The most distinctive feature of this site is a tyrosine on a target helix, standing beside a pair of arginines and close to a hydrophobic stretch of a second helix. The target is the protein At5g61220 from Brassicaceae; the sequence shown may be one domain of it.

Target sequence: MVSSSEVLSLCRALLRAGRQFPDYNIREYSKRRTLDGFRMNKNLTDPSKVTEAYAEAKKQLFVAERVLKVYLAYPPKTKNIMEVKLQ

The binder was a nanobody of 124 residues, numbered sequentially along the chain rather than by an antibody scheme.

Starting binder sequence: EVQLVESGGGLVQPGGSLRLSCAASGRLSNLKVMGWYRQAPGKGRELVAGIDVKGGKTGYADSVKGRFTISRDNAKNTLYLQMNSLRPEDTAVYYCAFFVFDDKDESGLFQEYWGQGTLVTVSS

A model of the two together, with the target as the first chain:
């Protein structure tokens, strides 16, 4: 049984992962898909459909995290973390 | 339908070298990222190296920096991993993965494609 706190935690994880992509189009698409998915799942009443939607979203998080590992493994272009923070 | 096929694995002594290849059959549009991952017995799958299709940027896990080099053939969707100075802890099944961004796919942000894996054993 999937709890509301588990759903909220997954939503936050998806949003956090999506914000880390360097490509603007991917960041915006990820944000929209995550928020739309959360809104639609919030309206579901059938427990089996909620479980199914949760499992699919978790699969998406794993895929996103695998891709992010590549981006995060790249060396920094400027090597200046403080410049990134000022933006 | 896209299939990835790894090759180049085998048994090698410590300090040796191997070159892995990963060839895609079929056509991929919107390919964004390619990578090599590995899974040692009893452990999870971890990133080894990745390459950005558009910009050619490369990234490596700390454990392989300076020893492994990822590359690709721009004319073909073929991915390579040159592995030098191999150590017993590099023993694992190596998988290639291609990641496609498909903004029309209702099931996810990225579509991932995996090969079947190729075994690398580093032992005397």
């Amino acid at each position: 049984m999937v709890s509301s706190s588990e759903v909220l935690s997954l939503c936050r994880a998806l949003l956090r992962a999506g914000r880390q992509f360097p490509d603007y189009n991917i960041r915006e698409y990820s944000k929209r898909r995550t928020l739309d998915g959360f809104r639609m799942n919030k309206n579901l009443t059938d427990p089996s459909k909620v479980t199914e939607a949760y499992a699919e979203a978790k699969k998406q998080l794993f895929v996103a995290e695998r891709v992010l590992k590549v981006y995060l493994a790249y060396p920094p272009k400027t090597k200046n973390i403080m410049e990134v923070k000022l933006q | 339908e896209v299939q990835l096929v790894e090759s180049g694995g085998g048994l090698v002594q410590p300090g040796g070298s191997l070159r892995l290849s990963c060839a895609a059959s079929g056509r991929l549009s919107n390919l964004k990222v390619m990578g090599w991952y590995r899974q040692a017995p009893g452990k999870g799958r971890e990133l080894v190296a990745g390459i950005d299709v558009k910009g050619g940027k490369t990234g490596y896990a700390d454990s392989v920096k300076g020893r492994f080099t990822i590359s690709r053939d721009n004319a073909k969707n073929t991915l390579y991993l040159q592995m030098n100075s191999l150590r017993p802890e590099d023993t694992a099944v190596y998988y290639c993965a291609f990641f496609v961004f498909d903004d029309k796919d209702e099931s996810g942000l990225f579509q991932e494609y995996w090969g079947q894996g190729t075994l690398v054993t580093v032992s005397s």

Structures and outcomes alike were computed, not measured, so the binding effects described here, however plausible, remain predictions.

The tyrosine is target Tyr29, its arginine neighbours are Arg32 and Arg33, and the second helix presents Val63, Arg66, Val67 and Val70. In the starting model, the binder's CDR3 covered most of this surface. Phe99 and Phe110 lay against Val67, Phe101 and Leu109 against Tyr29, and Glu112 formed a salt bridge with Arg66. Val33 in CDR1 met target Val70 and Tyr71, while Asp52 and Lys57 in CDR2 met Tyr74. Each variant below was built on the working design, meaning the best design up to that point.

The first variant combined p.Gly50Leu in CDR2 with p.Asp105Asn and p.Phe110Leu in CDR3. Relative to the working design, it was likely strongly detrimental to binding the target. Gly50 had only grazed target Val70 and Tyr74, Asp105 had made a backbone hydrogen bond to Arg33, and Phe110 had packed against Phe21 and Val67. The variant gave no trustworthy pose, so its new contacts are unknown. Loss of the aromatic ring at 110 may have contributed. The working design was unchanged.

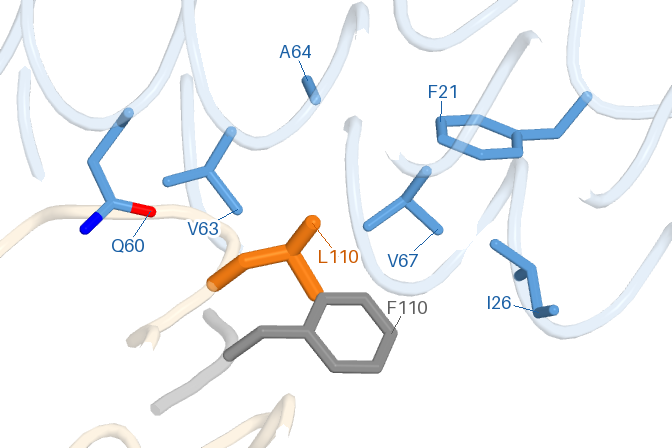
Close-up of p.Phe110Leu, with the old side chain in gray, the new one in orange and target residues in blue, including Phe21 and Val67. In every panel, a dashed line is a polar contact in that particular model; the text counts only contacts that most of the models share.

Next, p.Gly50Arg in CDR2 was examined with p.Glu106Gln and p.Ser107Gly in CDR3. The predicted call was reduced binding. The side chain of Arg50 hydrogen-bonded to the backbone of target Val70, Tyr71 and Ala73. However, residues 106 and 107 lost their backbone hydrogen bonds to Arg33 and Gln60, and Asp52 lost its own to Tyr74. The new arginine contacts perhaps did not repay those losses. The variant was set aside.

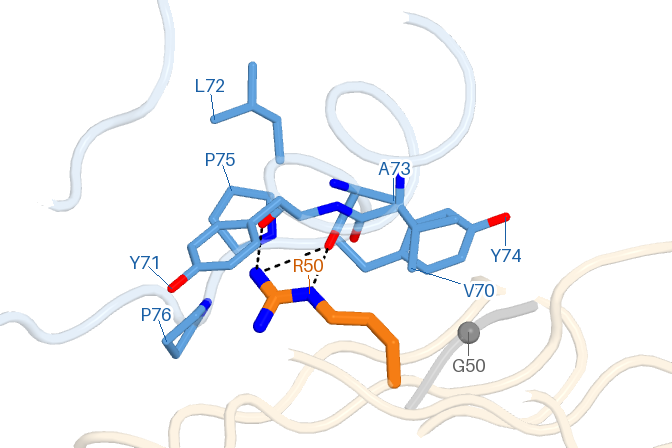
Close-up of p.Gly50Arg beside target Val70, Tyr71, Ala73 and Tyr74.

A third variant carried p.Asp52Glu and p.Lys57Arg in CDR2 and p.Asp103Thr in CDR3. According to the prediction, it bound the target worse than the working design. Glu52 kept the backbone hydrogen bond to target Tyr74 and added contact with Tyr71. Arg57 still packed against Tyr74, though near the like-charged Lys77, and Thr103 gained a backbone hydrogen bond to Tyr29. These largely preserved contacts do not explain the decline, and the working design stood.

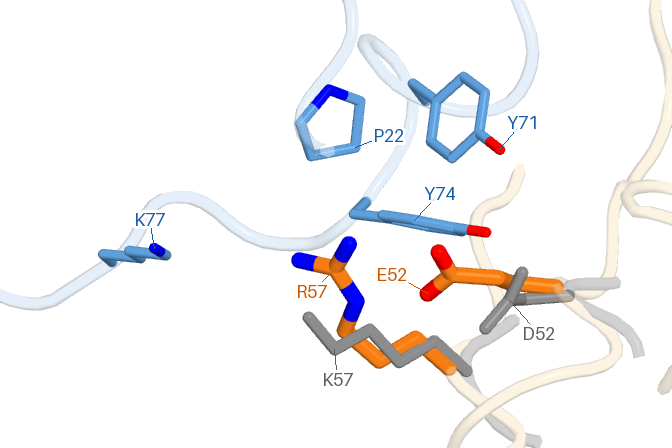
Close-up of p.Asp52Glu and p.Lys57Arg near target Tyr71, Tyr74 and Lys77.

Three CDR3 substitutions followed: p.Phe99Tyr, p.Asp103Ser and p.Glu106Asp. Their combined binding outlook was likely positive, and the variant became the working design. Tyr99 packed against target Val63 and Val67, where Phe99 had touched Arg66 and Val67. Ser103 gave up the packing on Tyr29, and Asp106 lost the backbone hydrogen bond to Arg33; both then only brushed Arg33. Tyrosine may suit position 99 by pairing an aromatic ring with a polar hydroxyl, but the three effects were not separated.

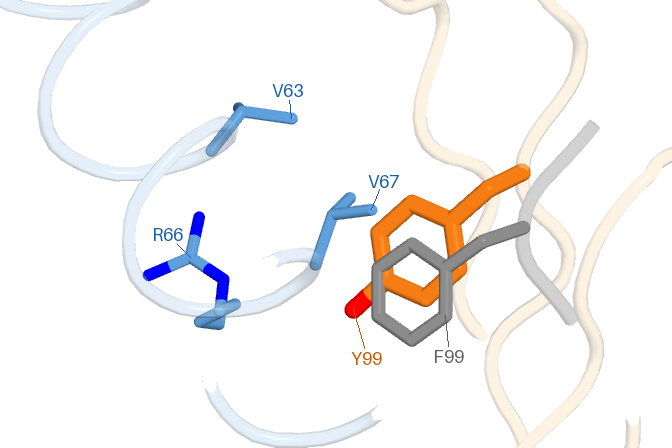
Close-up of p.Phe99Tyr against target Val63, Arg66 and Val67.

The next variant joined p.Tyr99Lys, p.Asp105Tyr and p.Phe110Trp, all in CDR3. Relative to the working design, these were likely strongly detrimental to binding the target. Tyr99 had packed on target Val63 and Val67. Phe110 had packed on Phe21, Val63, Ala64 and Val67, with a backbone hydrogen bond to Gln60, whereas Asp105 had held no steady contact. No reliable pose emerged. A charged lysine facing two valines is a plausible contributor. Nothing was carried forward.

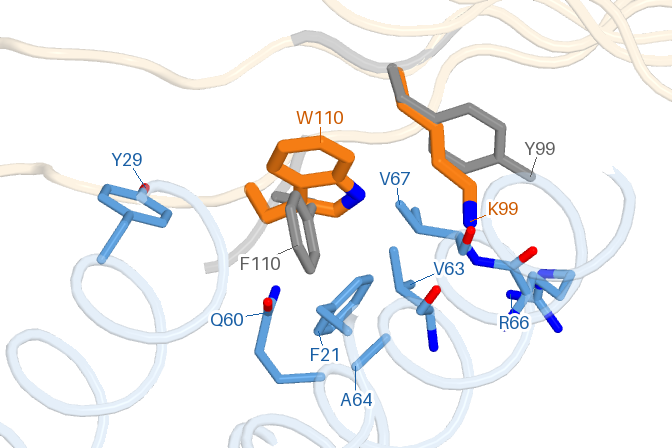
Close-up of p.Phe110Trp and p.Tyr99Lys, laid onto the earlier pose, with target Phe21, Val63 and Val67.

The substitutions p.Thr58Phe in CDR2 and p.Phe101Tyr, p.Asp102Gly and p.Phe110Trp in CDR3 were then examined together. The predicted call was no real change in binding. Tyr101 kept its packing on target Ile26 and Tyr29 and hydrogen-bonded to the backbone of Ile26 and Ser30. Trp110 retained the contacts of Phe110 and added Ile26, while Phe58 only skimmed Tyr74. Gly102 lost a backbone hydrogen bond to Tyr29, and Gly108 lost one to Arg33. Gains and losses may have offset one another. The working design was kept.

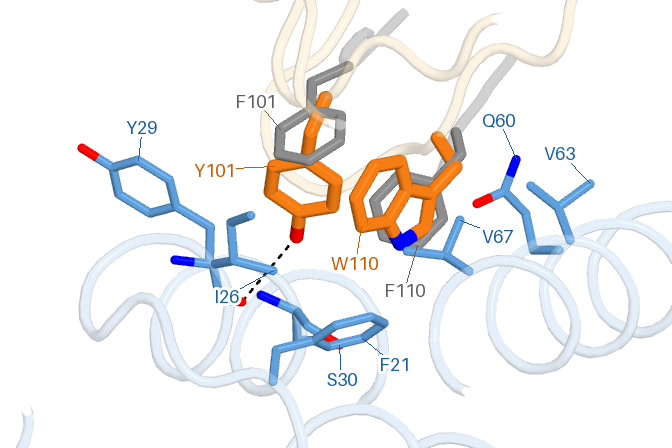
Close-up of p.Phe110Trp and p.Phe101Tyr near target Phe21, Ile26, Tyr29 and Val67.

Another CDR3 variant contained p.Ser103Gly, p.Asp106Ser and p.Ser107Tyr. According to the prediction, it bound the target worse than the working design. Tyr107 replaced a glancing serine with broad contact, packing on target Gly37, Phe38, Ala57 and Gln60 and hydrogen-bonding to Asn41. Ser106 gained a backbone hydrogen bond to Arg33, and Gly103 changed little. Leu109, however, lost its backbone hydrogen bonds to Tyr29 and Gln60, which the large tyrosine may have disturbed. The variant was not adopted.

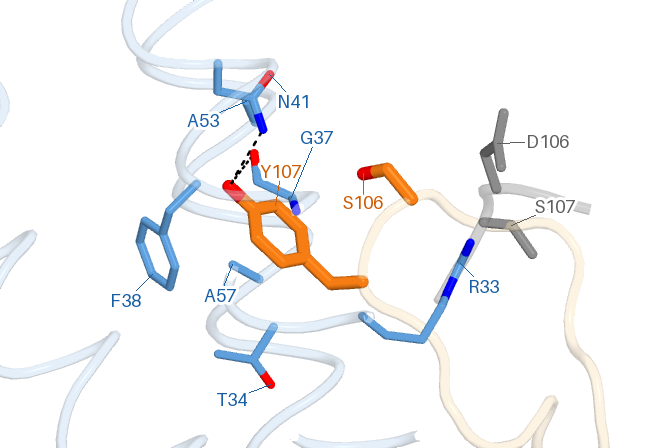
Close-up of p.Ser107Tyr and p.Asp106Ser near target Arg33, Gly37, Phe38 and Asn41.

The next combination was p.Val33Ala in CDR1, p.Gly50Lys in CDR2, and p.Tyr99Ile and p.Ser107Lys in CDR3. Its binding outlook was likely strongly negative. Val33 had packed on target Val70 and Tyr71, and Tyr99 on Val63 and Val67, while Gly50 and Ser107 had made only light contact. The model found no dependable placement. Alanine offers less hydrophobic surface than valine, which may have mattered at 33, but the substitutions cannot be told apart. The working design remained.

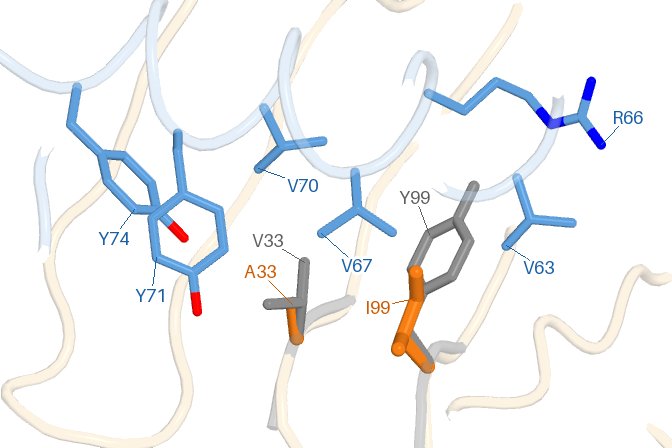
Close-up of p.Tyr99Ile and p.Val33Ala, laid onto the earlier pose, with target Val63, Val67, Val70 and Tyr71.

In CDR3, p.Ser107Gly, p.Gln111Glu and p.Glu112Asp were introduced together. Relative to the working design, they were likely strongly detrimental to binding the target. Asp112 still packed on target Val63 but lost the salt bridge to Arg66, perhaps because its side chain is shorter. Gly107 touched its surroundings only lightly, and residue 111 made no steady contact before or after. Phe110 also lost its contacts with Val63, Ala64 and the Gln60 backbone bond. The variant was dropped.

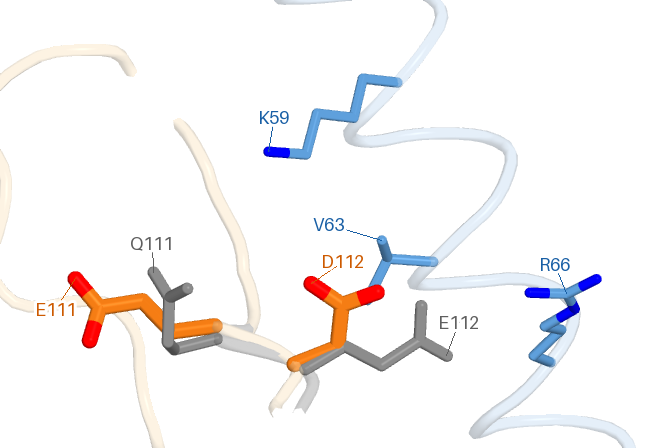
Close-up of p.Glu112Asp and p.Gln111Glu near target Lys59, Val63 and Arg66.

A further variant, p.Thr58Val in CDR2 with p.Leu109Gly and p.Phe110Tyr in CDR3, was examined next. The predicted call was reduced binding. Leu109 had packed on target Tyr29, Ser30 and Arg33 and made backbone hydrogen bonds to Tyr29 and Gln60; Gly109 kept only faint contact, probably because it has no side chain to pack. Tyr110 touched Phe21, Ile26 and Val67 but lost Val63 and Ala64. Val58 remained marginal. A new salt bridge from the binder's Lys54 to Asp23 did not rescue the prediction, and the working design stood.

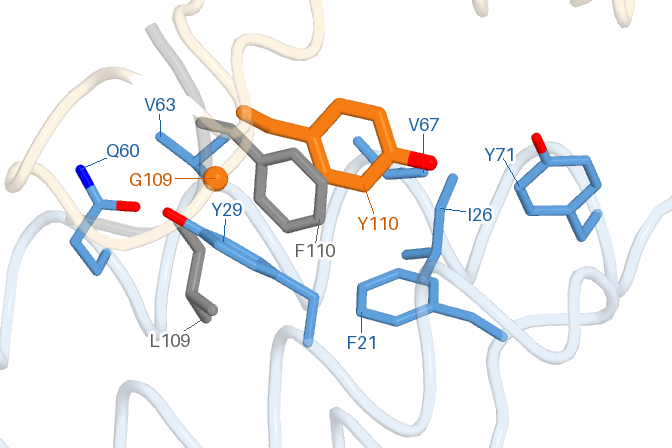
Close-up of p.Phe110Tyr and p.Leu109Gly near target Phe21, Ile26, Tyr29 and Val67.

The substitution p.Lys57Arg in CDR2 was then combined with p.Asp105Met and p.Ser107Arg in CDR3. According to the prediction, this variant bound the target much worse than the working design. Arg57 only skimmed target Tyr71 and Tyr74, Met105 came lightly near Arg33, and Arg107 sat near Arg33 and Gln60. Backbone hydrogen bonds from Gly108 to Arg33 and from Leu109 to Tyr29 disappeared. Bringing another positive charge towards Arg33 was probably unhelpful. Nothing was retained.

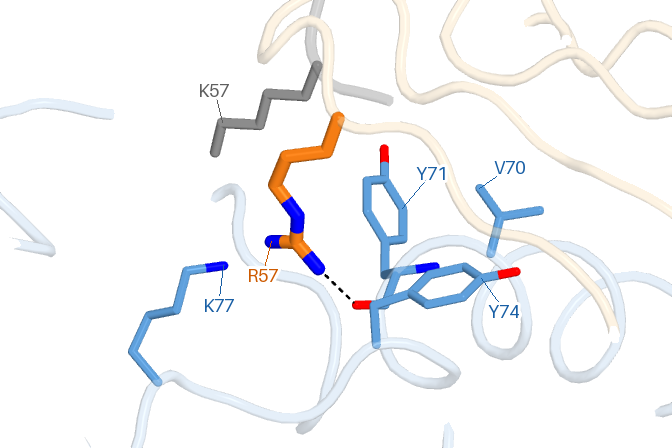
Close-up of p.Lys57Arg near target Val70, Tyr71, Tyr74 and Lys77.

The next variant held p.Lys57Asn in CDR2 and p.Tyr99Phe and p.Gly108Pro in CDR3. Its binding outlook was likely negative. Asn57 still packed on target Tyr74, and Phe99 kept Val63 and Val67 while adding Arg66. Pro108 lost the backbone hydrogen bond that Gly108 had made to Arg33, although Ser107 gained one there. Proline's rigidity may have suited this part of the loop poorly. The working design was unchanged.

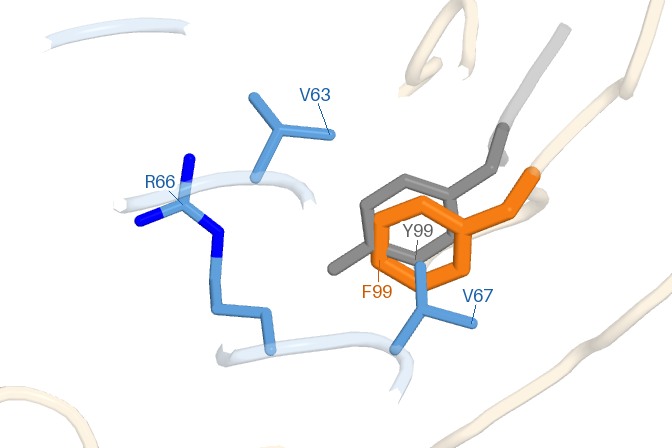
Close-up of p.Tyr99Phe against target Val63, Arg66 and Val67.

Four substitutions came next: p.Lys57Arg in CDR2, and p.Phe101Tyr, p.Asp102Ser and p.Leu109Glu in CDR3. Relative to the working design, they were likely beneficial for binding the target, and all four were carried forward. Glu109 exchanged leucine's packing on target Tyr29 and Ser30 for a salt bridge with Arg33 and a hydrogen bond to Gln60. Tyr101 kept Ile26 and Tyr29 and hydrogen-bonded to Ser30. Arg57 moved from Tyr74 to Pro76, and Ser102 lost a backbone hydrogen bond to Tyr29. The pose shifted. Opposite charge at Arg33 is a reasonable partial explanation, though the substitutions were not tested singly.

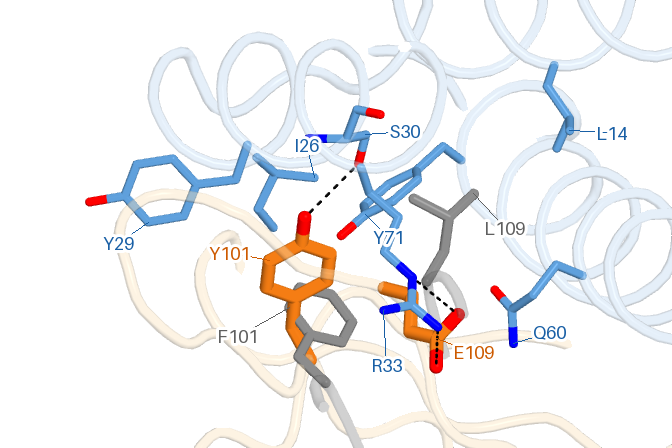
Close-up of p.Leu109Glu and p.Phe101Tyr near target Ile26, Tyr29, Ser30, Arg33 and Gln60.

In CDR3, p.Tyr101Leu, p.Ser107Gly, p.Gly108Tyr and p.Glu109Leu were examined as a set. The predicted call was strongly reduced binding. Leu101 barely met target Tyr29 and lost Ile26 and Ser30. Gly107 lost serine's packing on Arg32. Tyr108 gained contacts with Glu56 and Gln60, while Leu109 returned to Tyr29 and Ser30. The pose moved again. Removing the negative charge opposite Arg33 may have been costly. The working design was retained.

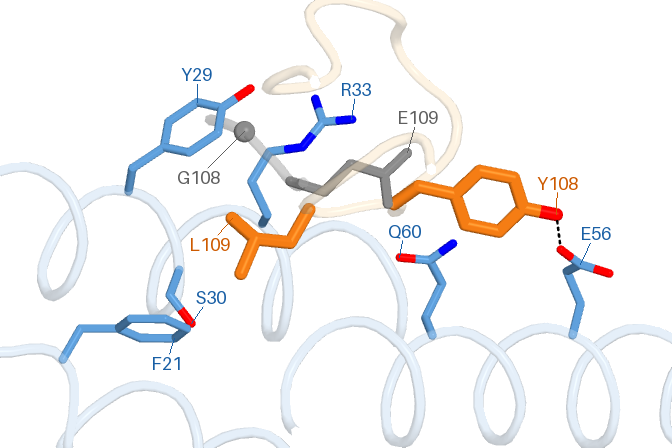
Close-up of p.Glu109Leu and p.Gly108Tyr near target Tyr29, Arg33, Glu56 and Gln60.

The following variant placed p.Asp52Glu, p.Lys54Arg and p.Gly59Arg in CDR2 and p.Gly108Ala in CDR3. According to the prediction, it bound the target much worse than the working design. Glu52 still packed on target Tyr71, and Arg54 lost a light contact with Asp23. Arg59 hydrogen-bonded to the backbone of Lys69 and packed on Val70 and Ala73. Ala108 replaced a backbone-to-backbone hydrogen bond with packing on Tyr29, and Tyr101 lost its bonds to Ser30. The bulky arginine at 59 may have helped displace the pose. The variant was rejected.

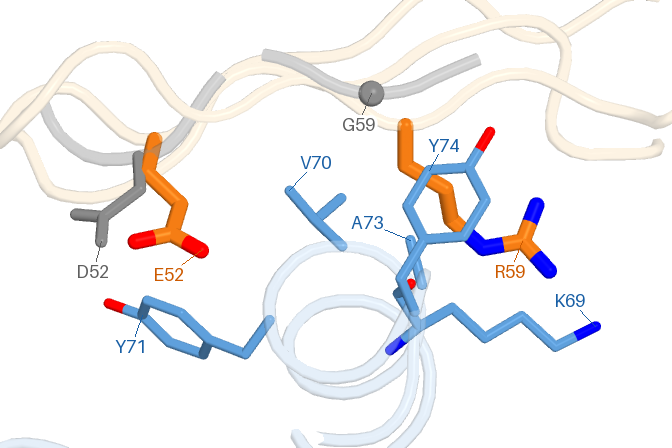
Close-up of p.Gly59Arg and p.Asp52Glu near target Lys69, Val70, Tyr71 and Ala73.

Next came p.Gly50Lys and p.Ile51Leu in CDR2 with p.Tyr101Phe and p.Ser107Tyr in CDR3. The binding outlook was likely strongly negative. Gly50 and Ile51 had made only light contact around target Val70, Tyr101 had met Ile26, Tyr29 and Ser30, and Ser107 had packed on Arg32. No credible pose was returned. A long lysine in place of glycine may have crowded the site, but the contacts cannot settle the cause. The working design was kept.

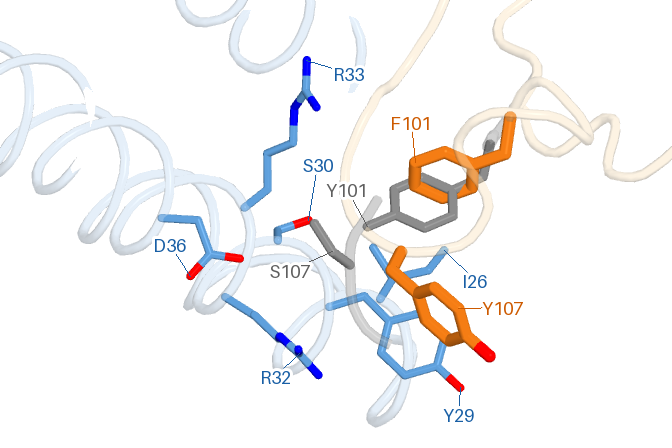
Close-up of p.Ser107Tyr and p.Tyr101Phe, laid onto the earlier pose, with target Ile26, Tyr29, Ser30 and Arg32.

The substitutions p.Met34Val in CDR1, p.Lys54Tyr in CDR2 and p.Phe110Ala in CDR3 were then combined. Relative to the working design, they were likely strongly detrimental to binding the target. Met34 had made no steady contact and Lys54 had only grazed target Asp23, whereas Phe110 had packed on Phe21, Ile26 and Val67. The pose could not be trusted. Alanine's small side chain probably left that hydrophobic patch poorly filled. The working design did not change.

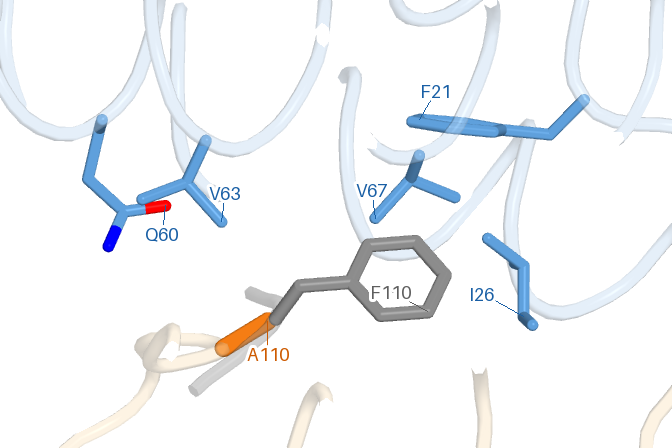
Close-up of p.Phe110Ala, laid onto the earlier pose, with target Phe21, Ile26 and Val67.

In CDR3, p.Tyr101Phe, p.Ser102Asp and p.Asp106Glu were examined together, each restoring the starting residue. The predicted call was enhanced binding, and the variant became the working design. Phe101 kept its packing on target Ile26 and Tyr29 but gave up the hydrogen bonds to Ser30. Residue 102 made no steady contact in either form. Glu106 exchanged a hydrogen bond to Tyr29 for a salt bridge with Arg32, still packing on Tyr29. The longer acid may have reached Arg32 better, though its share of the gain is unresolved.

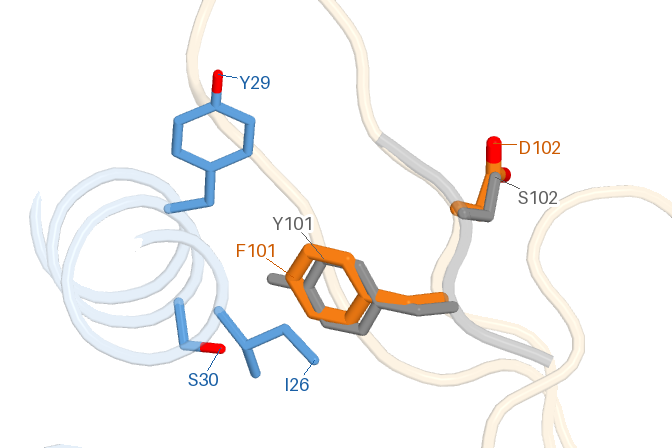
Close-up of p.Tyr101Phe and p.Ser102Asp near target Ile26, Tyr29 and Ser30.

Another CDR3 set comprised p.Tyr99Phe, p.Glu106Ser, p.Ser107Gly and p.Gly108Arg. According to the prediction, this variant bound the target much worse than the working design. Phe99 kept target Arg66 and Val67 but lost Val63. Ser106 lost the salt bridge with Arg32, and Gly107 its packing there. Arg108 formed a salt bridge with Glu56, while the one between the binder's Lys54 and Asp23 vanished. Losing the acid opposite Arg32 may have outweighed the new ion pair. The variant was not carried forward.

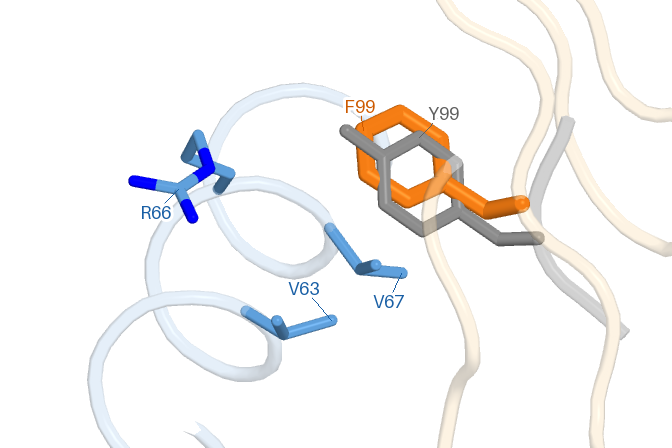
Close-up of p.Tyr99Phe against target Val63, Arg66 and Val67.

The best design overall was therefore the one that gained p.Tyr101Phe, p.Ser102Asp and p.Asp106Glu. It was predicted to bind far better than the starting design, from which it differed only by p.Lys57Arg, p.Phe99Tyr, p.Asp103Ser and p.Leu109Glu.

Final binder sequence: EVQLVESGGGLVQPGGSLRLSCAASGRLSNLKVMGWYRQAPGKGRELVAGIDVKGGRTGYADSVKGRFTISRDNAKNTLYLQMNSLRPEDTAVYYCAFYVFDSKDESGEFQEYWGQGTLVTVSS

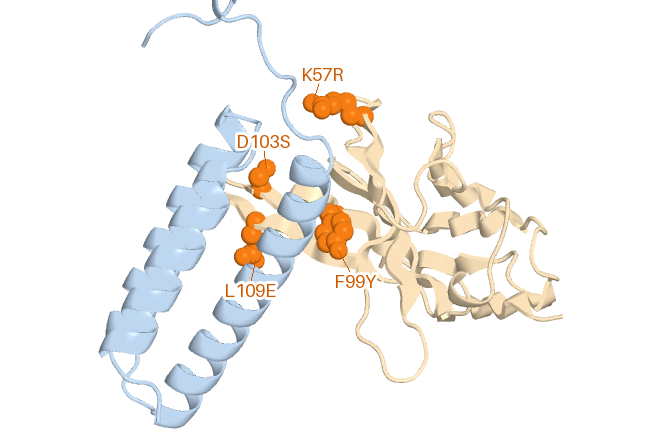
The whole final complex, with the target in pale blue, the binder in pale orange and the side chains that differ from the start as orange spheres.

The predictions favored a binder that matches two features of this target. The hydrophobic surface around Phe21, Ile26, Val63 and Val67 called for aromatic side chains: tyrosine at 99 and phenylalanine at 110, with either phenylalanine or tyrosine tolerated at 101. Smaller or aliphatic replacements at these positions appeared only in losing variants; tryptophan at 110 was neutral once and part of a strong loss once. Valine at 33 suited Val70 and Tyr71.

The arginines called for acids: glutamate at 109 for Arg33, at 106 for Arg32 and at 112 for Arg66. Aspartate at 106 also featured in an improved design, so the preference for length there is tentative. Lysine or arginine at 107 is best avoided, as is any side chain at 50, where leucine, arginine and lysine all accompanied losses. Glycine at 108 and serine at 107 were likewise never replaced with profit. Arginine at 57 appeared in both better and worse variants, so its value remains open. Because substitutions were always tested in groups, these are preferences inferred from patterns, not effects proven residue by residue.